# Nanobody changes at a helix and its neighbouring loops on an MxaD family protein

How does a binder cover a greasy surface that is fringed with positive charge? This site on an MxaD family protein from Mycobacteriaceae sets leucine, valine and alanine among arginines, across a helix and nearby loops. Nonpolar groups favor burial, while arginines need water or polar partners.

The target sequence is: MADVSRSRRIAAGPEAIWAVLADFGSLSRWADGVDHSCLLNAEKAGRGVGLARRVQADRDAIVETITVFDAPRHLAYEIEGLPRGFAVTNRWDLRPDRDDTTTVTLTSTVTTHRRLLRSVAERALAALMARRSDALLHSLDRALGGQP

The starting binder, a 125-residue nanobody, is: EVQLVESGGGLVQPGGSLRLSCAASGFTFSNYFMSWVRQAPGKGLEWVATISADGSETYYVDSVKGRFTISRDNAKKSLYLQMNSLRAEDTAVYYCARFDLFTDDGDDWDRFAHRGQGTLVTVSS

Modelled complex:
Amino acid sequence: MADVSRSRRIAAGPEAIWAVLADFGSLSRWADGVDHSCLLNAEKAGRGVGLARRVQADRDAIVETITVFDAPRHLAYEIEGLPRGFAVTNRWDLRPDRDDTTTVTLTSTVTTHRRLLRSVAERALAALMARRSDALLHSLDRALGGQP
Amino acid sequence: EVQLVESGGGLVQPGGSLRLSCAASGFTFSNYFMSWVRQAPGKGLEWVATISADGSETYYVDSVKGRFTISRDNAKKSLYLQMNSLRAEDTAVYYCARFDLFTDDGDDWDRFAHRGQGTLVTVSS
Repeated sequence: MADVSRSRRIAAGPEAIWAVLADFGSLSRWADGVDHSCLLNAEKAGRGVGLARRVQADRDAIVETITVFDAPRHLAYEIEGLPRGFAVTNRWDLRPDRDDTTTVTLTSTVTTHRRLLRSVAERALAALMARRSDALLHSLDRALGGQP
Repeated sequence: EVQLVESGGGLVQPGGSLRLSCAASGFTFSNYFMSWVRQAPGKGLEWVATISADGSETYYVDSVKGRFTISRDNAKKSLYLQMNSLRAEDTAVYYCARFDLFTDDGDDWDRFAHRGQGTLVTVSS
């Protein structure tokens, strides 16, 4: 198992940031590099846990399903559509700071059951997730009026 | 297209040293973990070492720990293997390989499908 975290201080309160993150089907509206996103089970909109989205970036499509929905502090989801043998989860944690800012942390947890070079494969995917997490945090900051 | 070109192989006596080099092109080198794999005469592929994309983490098969050092220079798009205290069992063709994260389930060795032509290392008295 490999964990990787990235953090960014965003000049907004946690409720404003949560409103962007919790609008789960609208990822493509704010996240650079996401070509399309939509809800797969819109009847669960507003219920949190179990809500799923399809996310398309480049030639890849993944499905993300909410597992934790603790407004306005914690959002977690499982990622499907990665090569078989990987299990990946993302967790967003919003910690309010002084001065109407929030430290936003995105943690990716990577597990594989493949025997050959298990820890290397987990570390390699974690490094990729870290780069994607930095891009997501930058996009989120921009969506809330932050610096480019 | 991905291109990987190995060099530095040769004949060396047991206990000797060699430094292998690999020149990479056709992909963003600094985004990928890189590996050395080897194939002894008449044998299958064996994984030797892997280095993370930024070079901060290294991994080795037990038989080479303490003797081999993998390194990279991302500015030069180059991968290296310093081999010390060489033994007869290290005789093999050594391949520079890109570590491919997304492969088919059936064959873990598909992670090394992008590899060069190899460079021969012979350890003999």

Numbering is sequential along each chain and follows no antibody scheme. The structures and binding effects described here are computed predictions, with no experiment behind them. Each step changes the binder and is compared with the reference, the best design so far.

## Step 1: R111→W

What happens when R111→W puts an aromatic ring in the binder's CDR3 loop? The design is predicted to bind better and becomes the reference. Arginine only grazes target F86, R114 and A121, whereas tryptophan rests against these and L116. The gain plausibly comes from covering nonpolar surface and removing a positive charge near target R114.

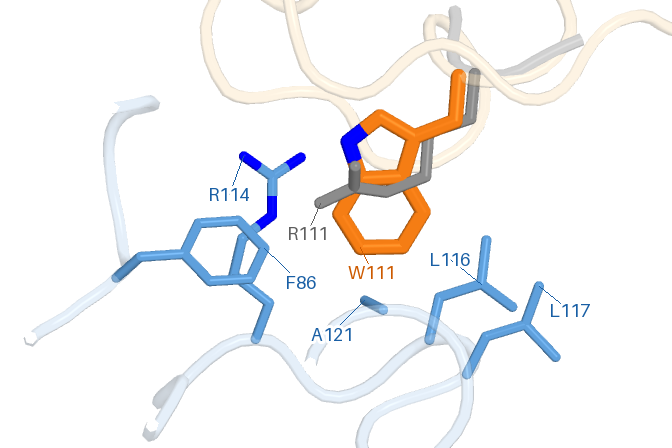
R111→W is shown with the old side chain in gray, the new one in orange, and target F86, R114, L116, L117 and A121 in blue. These views use one predicted model apiece and draw its polar contacts as dashes; the text follows the consensus of the predictions, so the two can differ.

## Step 2: D107→E

Does lengthening a CDR3 acid with D107→E matter? Computed binding is about the same, and the reference stays. Either acid only brushes target R114, so the extra reach seems to add little. Binder W111 also trades target L116 for L117.

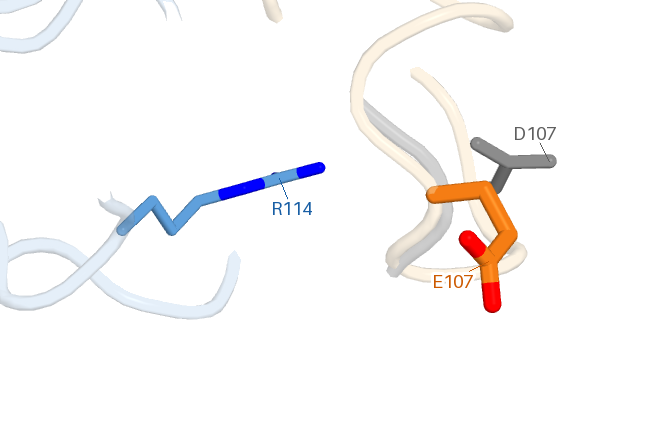
D107→E is shown beside target R114.

## Step 3: Y59→E/F112→M

How does Y59→E/F112→M, spanning CDR2 and CDR3, fare? It is predicted to bind far worse and is dropped. Binder Y59 lies against target V120 and R123; glutamate keeps V120 and forms a salt bridge with R123. Binder F112 touches target L117, while methionine finds no stable partner. The new ion pair apparently cannot make up for lost aromatic packing, though neither change is tested alone.

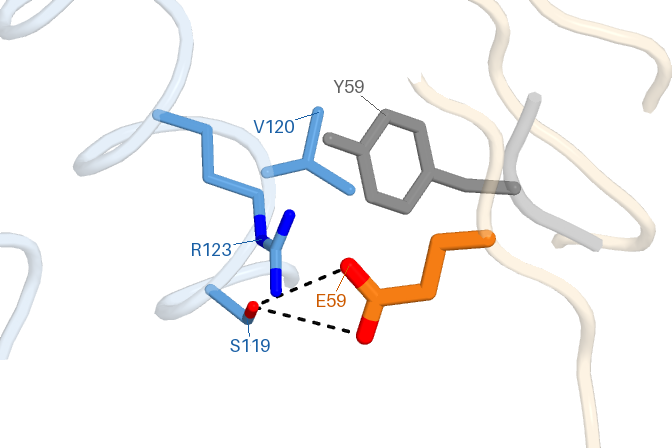
Y59→E is shown with target S119, V120 and R123.

## Step 4: F33→I/D108→L

What do the branched hydrocarbons of F33→I/D108→L do? Computed binding goes down sharply, so the reference stands. In CDR1, F33 covers target helix residues R123, A124 and A127. In CDR3, D108 sits against target R114 and L116, pairing with the arginine's charge and hydrogen bonding to the leucine's backbone. The variant cannot be placed reliably on the target, so blaming the lost ring or the lost acid is only inference.

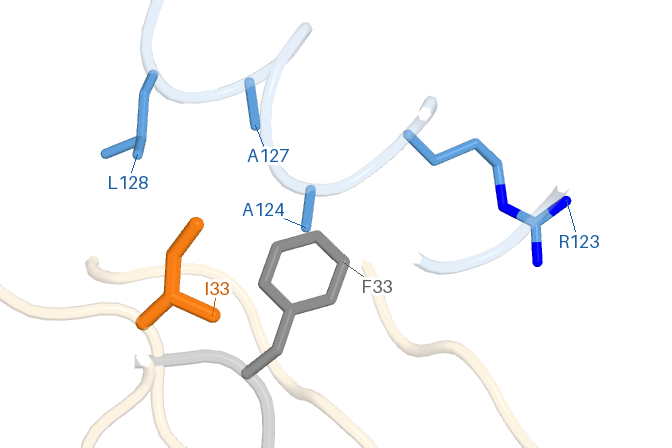
F33→I is shown with target R123, A124, A127 and L128.

## Step 5: F99→I/W111→R

Where does F99→I/W111→R, both in CDR3, lead? It is predicted to impair binding severely and is set aside. Binder F99 contacts target L117, V120, A121 and A124, beside the patch under W111. No dependable bound structure emerges for the variant. Undoing step 1 probably contributes, leaving isoleucine's share unknown.

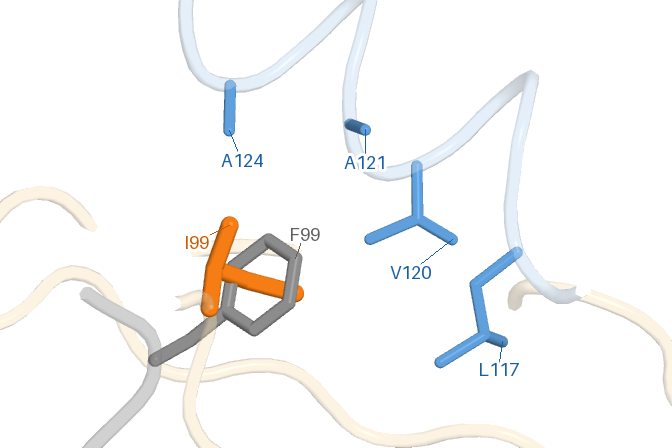
F99→I is shown with target L117, V120, A121 and A124.

## Step 6: F33→E/D108→W

What if F33→E/D108→W puts an acid in CDR1 and a ring in CDR3? The pair is predicted to be highly damaging and is not kept. As in step 4, the binder gives up its ring on the target helix and its acid beside target R114. Glutamate may suit target A124 and A127 poorly, and tryptophan may crowd the loop, but the modelled complex is too uncertain to say.

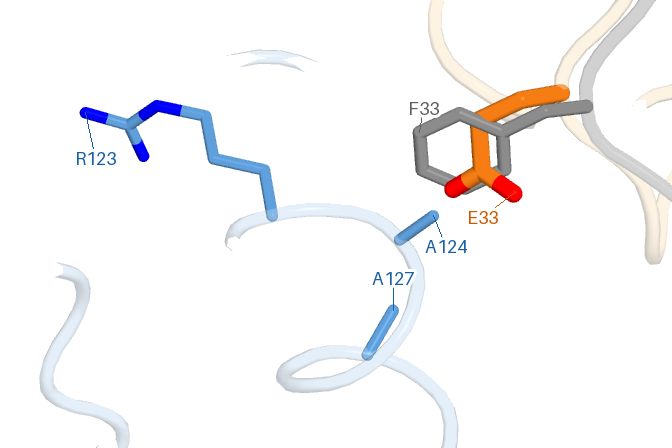
F33→E is shown with target R123, A124 and A127.

## Step 7: D108→A

How does the binder respond to D108→A alone? The change is predicted to be tolerated, with binding about level, and the reference stays. Alanine still touches target L116 but loses the backbone hydrogen bond and the R114 salt bridge. Binder W111 shifts from target L116 to L117. The acid thus appears dispensable here, which points to the loss of F33, or bulk at 108, in steps 4 and 6.

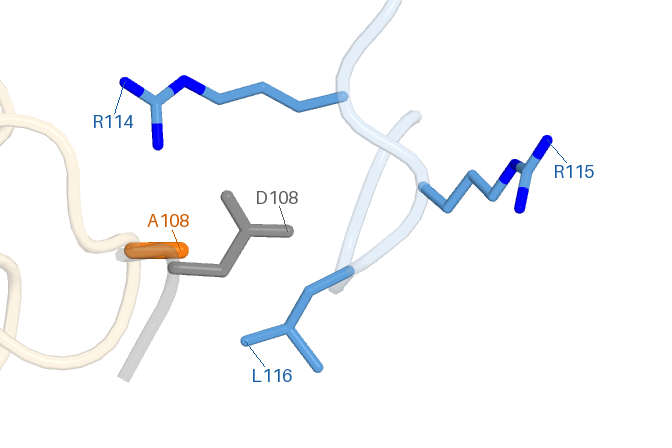
D108→A is shown with target R114, R115 and L116.

## Step 8: F99→W/W111→Y

What follows when F99→W/W111→Y enlarges one CDR3 ring and shrinks another? Computed binding goes up, and both changes enter the reference. W99 keeps target L117, V120 and A121 but leaves A124. Y111 keeps target R114, L116 and A121 but leaves F86.

Elsewhere, binder L101 loses target A121, binder F102 loses target L128, and the D108 salt bridge opens. These losses do not explain the gain. The rings may simply fit together better, and neither earns credit alone.

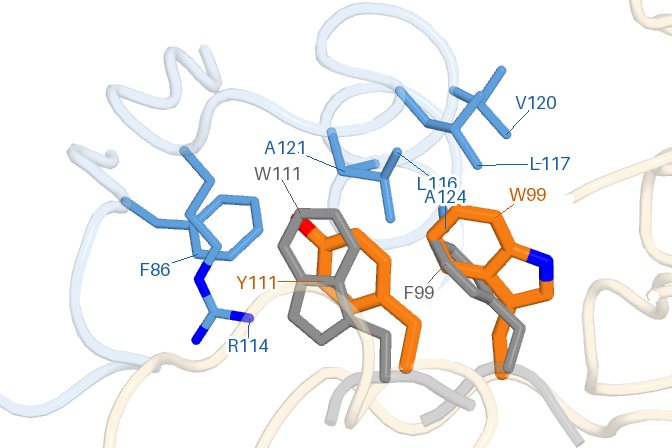
F99→W/W111→Y is shown with target F86, R114, L116, L117, V120, A121 and A124.

## Step 9: F102→M/G106→Y

How does F102→M/G106→Y, also in CDR3, compare? It is predicted to bind worse and is left behind. Methionine retains phenylalanine's contact with target P83, and tyrosine leans on target R84, which glycine hardly reaches. The contacts offer no clear cause; losing either the ring at 102 or glycine's backbone freedom could be responsible.

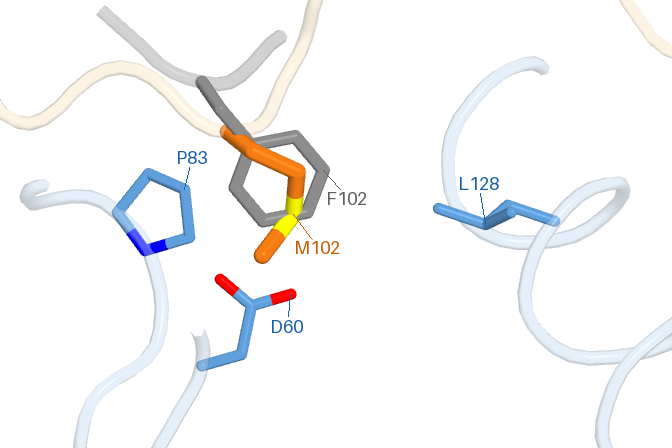
F102→M is shown with target D60, P83 and L128.

## Step 10: A53→D/G106→D

What comes of adding negative charge through A53→D/G106→D? The pair is predicted to be advantageous and is carried forward. In CDR2, A53 has no lasting target contact, whereas D53 forms a salt bridge with target R131. In CDR3, D106 skims target R84, as glycine does, and also R114. Binder D108 regains its bridge to target R114. Charge complementarity is a likely explanation, although the pair's contributions are not separated.

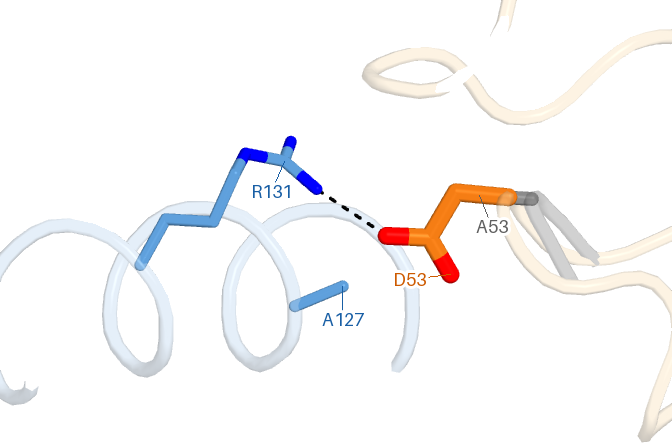
A53→D is shown with target A127 and R131.

## Step 11: W99→V/L101→I

What is the effect of reshaping nonpolar CDR3 residues with W99→V/L101→I? Computed binding goes down steeply, and the reference holds. Isoleucine preserves leucine's contacts with target F86, A124 and L125. Valine, however, loses tryptophan's hold on target L117, V120 and A121. That makes position 99 the likelier cause, without clearing 101.

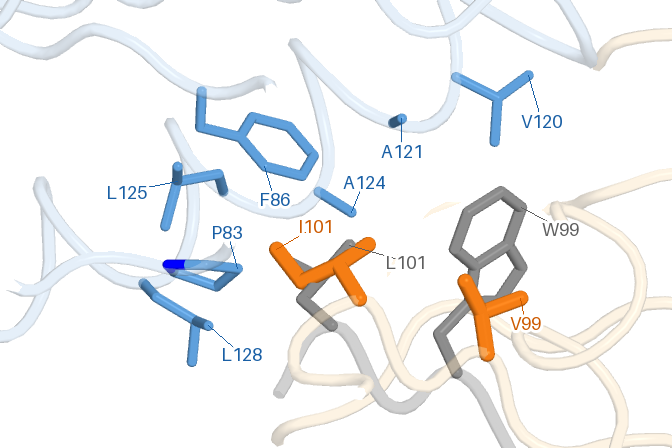
W99→V/L101→I is shown with target residues including F86, V120, A121, A124 and L125.

## Step 12: D53→Y

What does trading charge for surface area with D53→Y do in CDR2? It is predicted to impair binding, so aspartate stays. Tyrosine lies against target A127 and R131 but cannot form the salt bridge. Binder N31 also exchanges its backbone hydrogen bond to target R131 for a different hydrogen bond. This single change suggests that charge pairing is worth more here than aromatic packing.

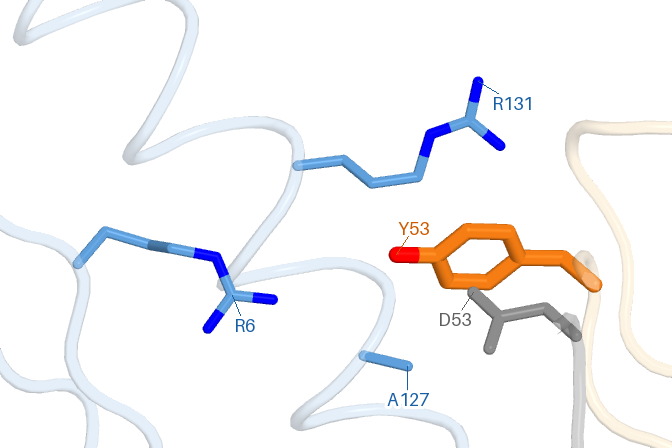
D53→Y is shown with target R6, A127 and R131.

## Step 13: D108→I/Y111→W

How does a more hydrophobic CDR3 perform with D108→I/Y111→W? It is predicted to bind much worse and is discarded. Isoleucine touches target L116 but gives up the R114 salt bridge and the hydrogen bonds to the R115 and L116 backbone. Tryptophan keeps tyrosine's partners and adds target L117.

Binder L101 gains target A121, and binder T103 and D106 engage target R114, while binder W109 loses target L116. Added contacts evidently need not improve a prediction. Since alanine at 108 and tryptophan at 111 each work in an earlier reference, the trouble may be bulk at 108 or a poor fit between W111 and W99.

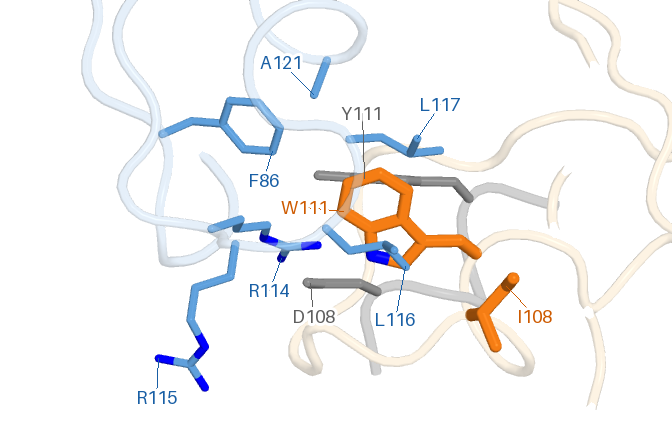
D108→I/Y111→W is shown with target F86, R114, R115, L116, L117 and A121.

## Step 14: S30→P/Y111→H

What results from S30→P/Y111→H, in CDR1 and CDR3? The pair is predicted to be severely damaging, and the reference is retained. Binder S30 makes no persistent contact, while Y111 meets target R114, L116 and A121. The variant has no trustworthy modelled placement. Proline could distort CDR1, or the smaller, more polar histidine could cover its patch poorly.

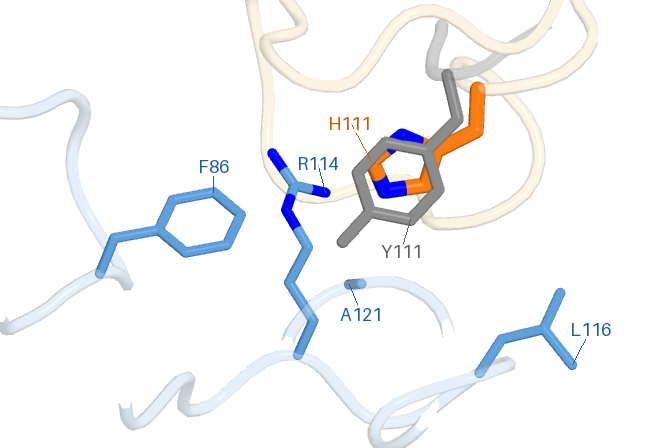
Y111→H is shown with target F86, R114, L116 and A121.

## Step 15: S30→I/D104→S

Does S30→I/D104→S, in the same two loops, make a difference? Computed binding is essentially unchanged, and the reference stays. Neither residue at 30 steadily engages the target. Binder D104 makes a backbone hydrogen bond with target R84, which serine only brushes, suggesting that this bond contributes little.

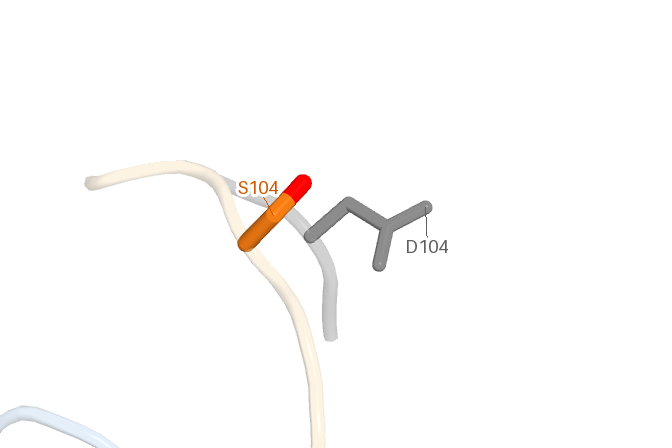
D104→S is shown with no target residue near enough to be drawn.

## The resulting design: A53→D/F99→W/G106→D/R111→Y

The reference from step 10 is the best overall. It has a confidently modelled interface and is predicted to bind far better than the start.

Its sequence is: EVQLVESGGGLVQPGGSLRLSCAASGFTFSNYFMSWVRQAPGKGLEWVATISDDGSETYYVDSVKGRFTISRDNAKKSLYLQMNSLRAEDTAVYYCARWDLFTDDDDDWDYFAHRGQGTLVTVSS

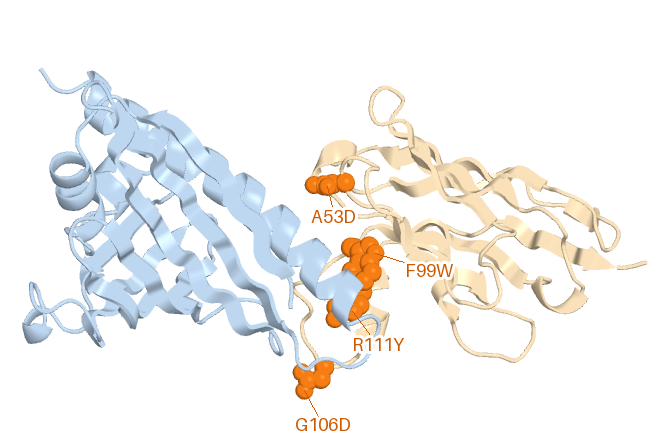
The whole complex shows the target in pale blue and the binder in pale orange, with the side chains of A53→D/F99→W/G106→D/R111→Y as orange spheres.

## What this target wants from a binder

The predictions favor an aromatic centre. Binder W99 and Y111, the best pairing tried, cover target L116, L117, V120 and A121, while binder F33 and L101 extend along the helix. Binder Y59 and F112 add rings to this surface, as do the untested W47 and W109.

At the rim, the predictions favor acids facing arginines, most clearly binder D53 opposite target R131. Binder E57 and D108 pair with target R123 and R114, although E57 is untested and alanine at 108 is tolerated in an earlier reference.

The predictions argue against tyrosine at 53. More tentatively, because the evidence comes from paired changes, they disfavor removing the rings at 33, 59, 99, 102 or 112, placing bulky hydrophobic residues at 108, and using histidine at 111. Arginine at 111 is also predicted to do worse than tryptophan, consistent with a site that prefers broad rings in the middle and negative charge at the edge.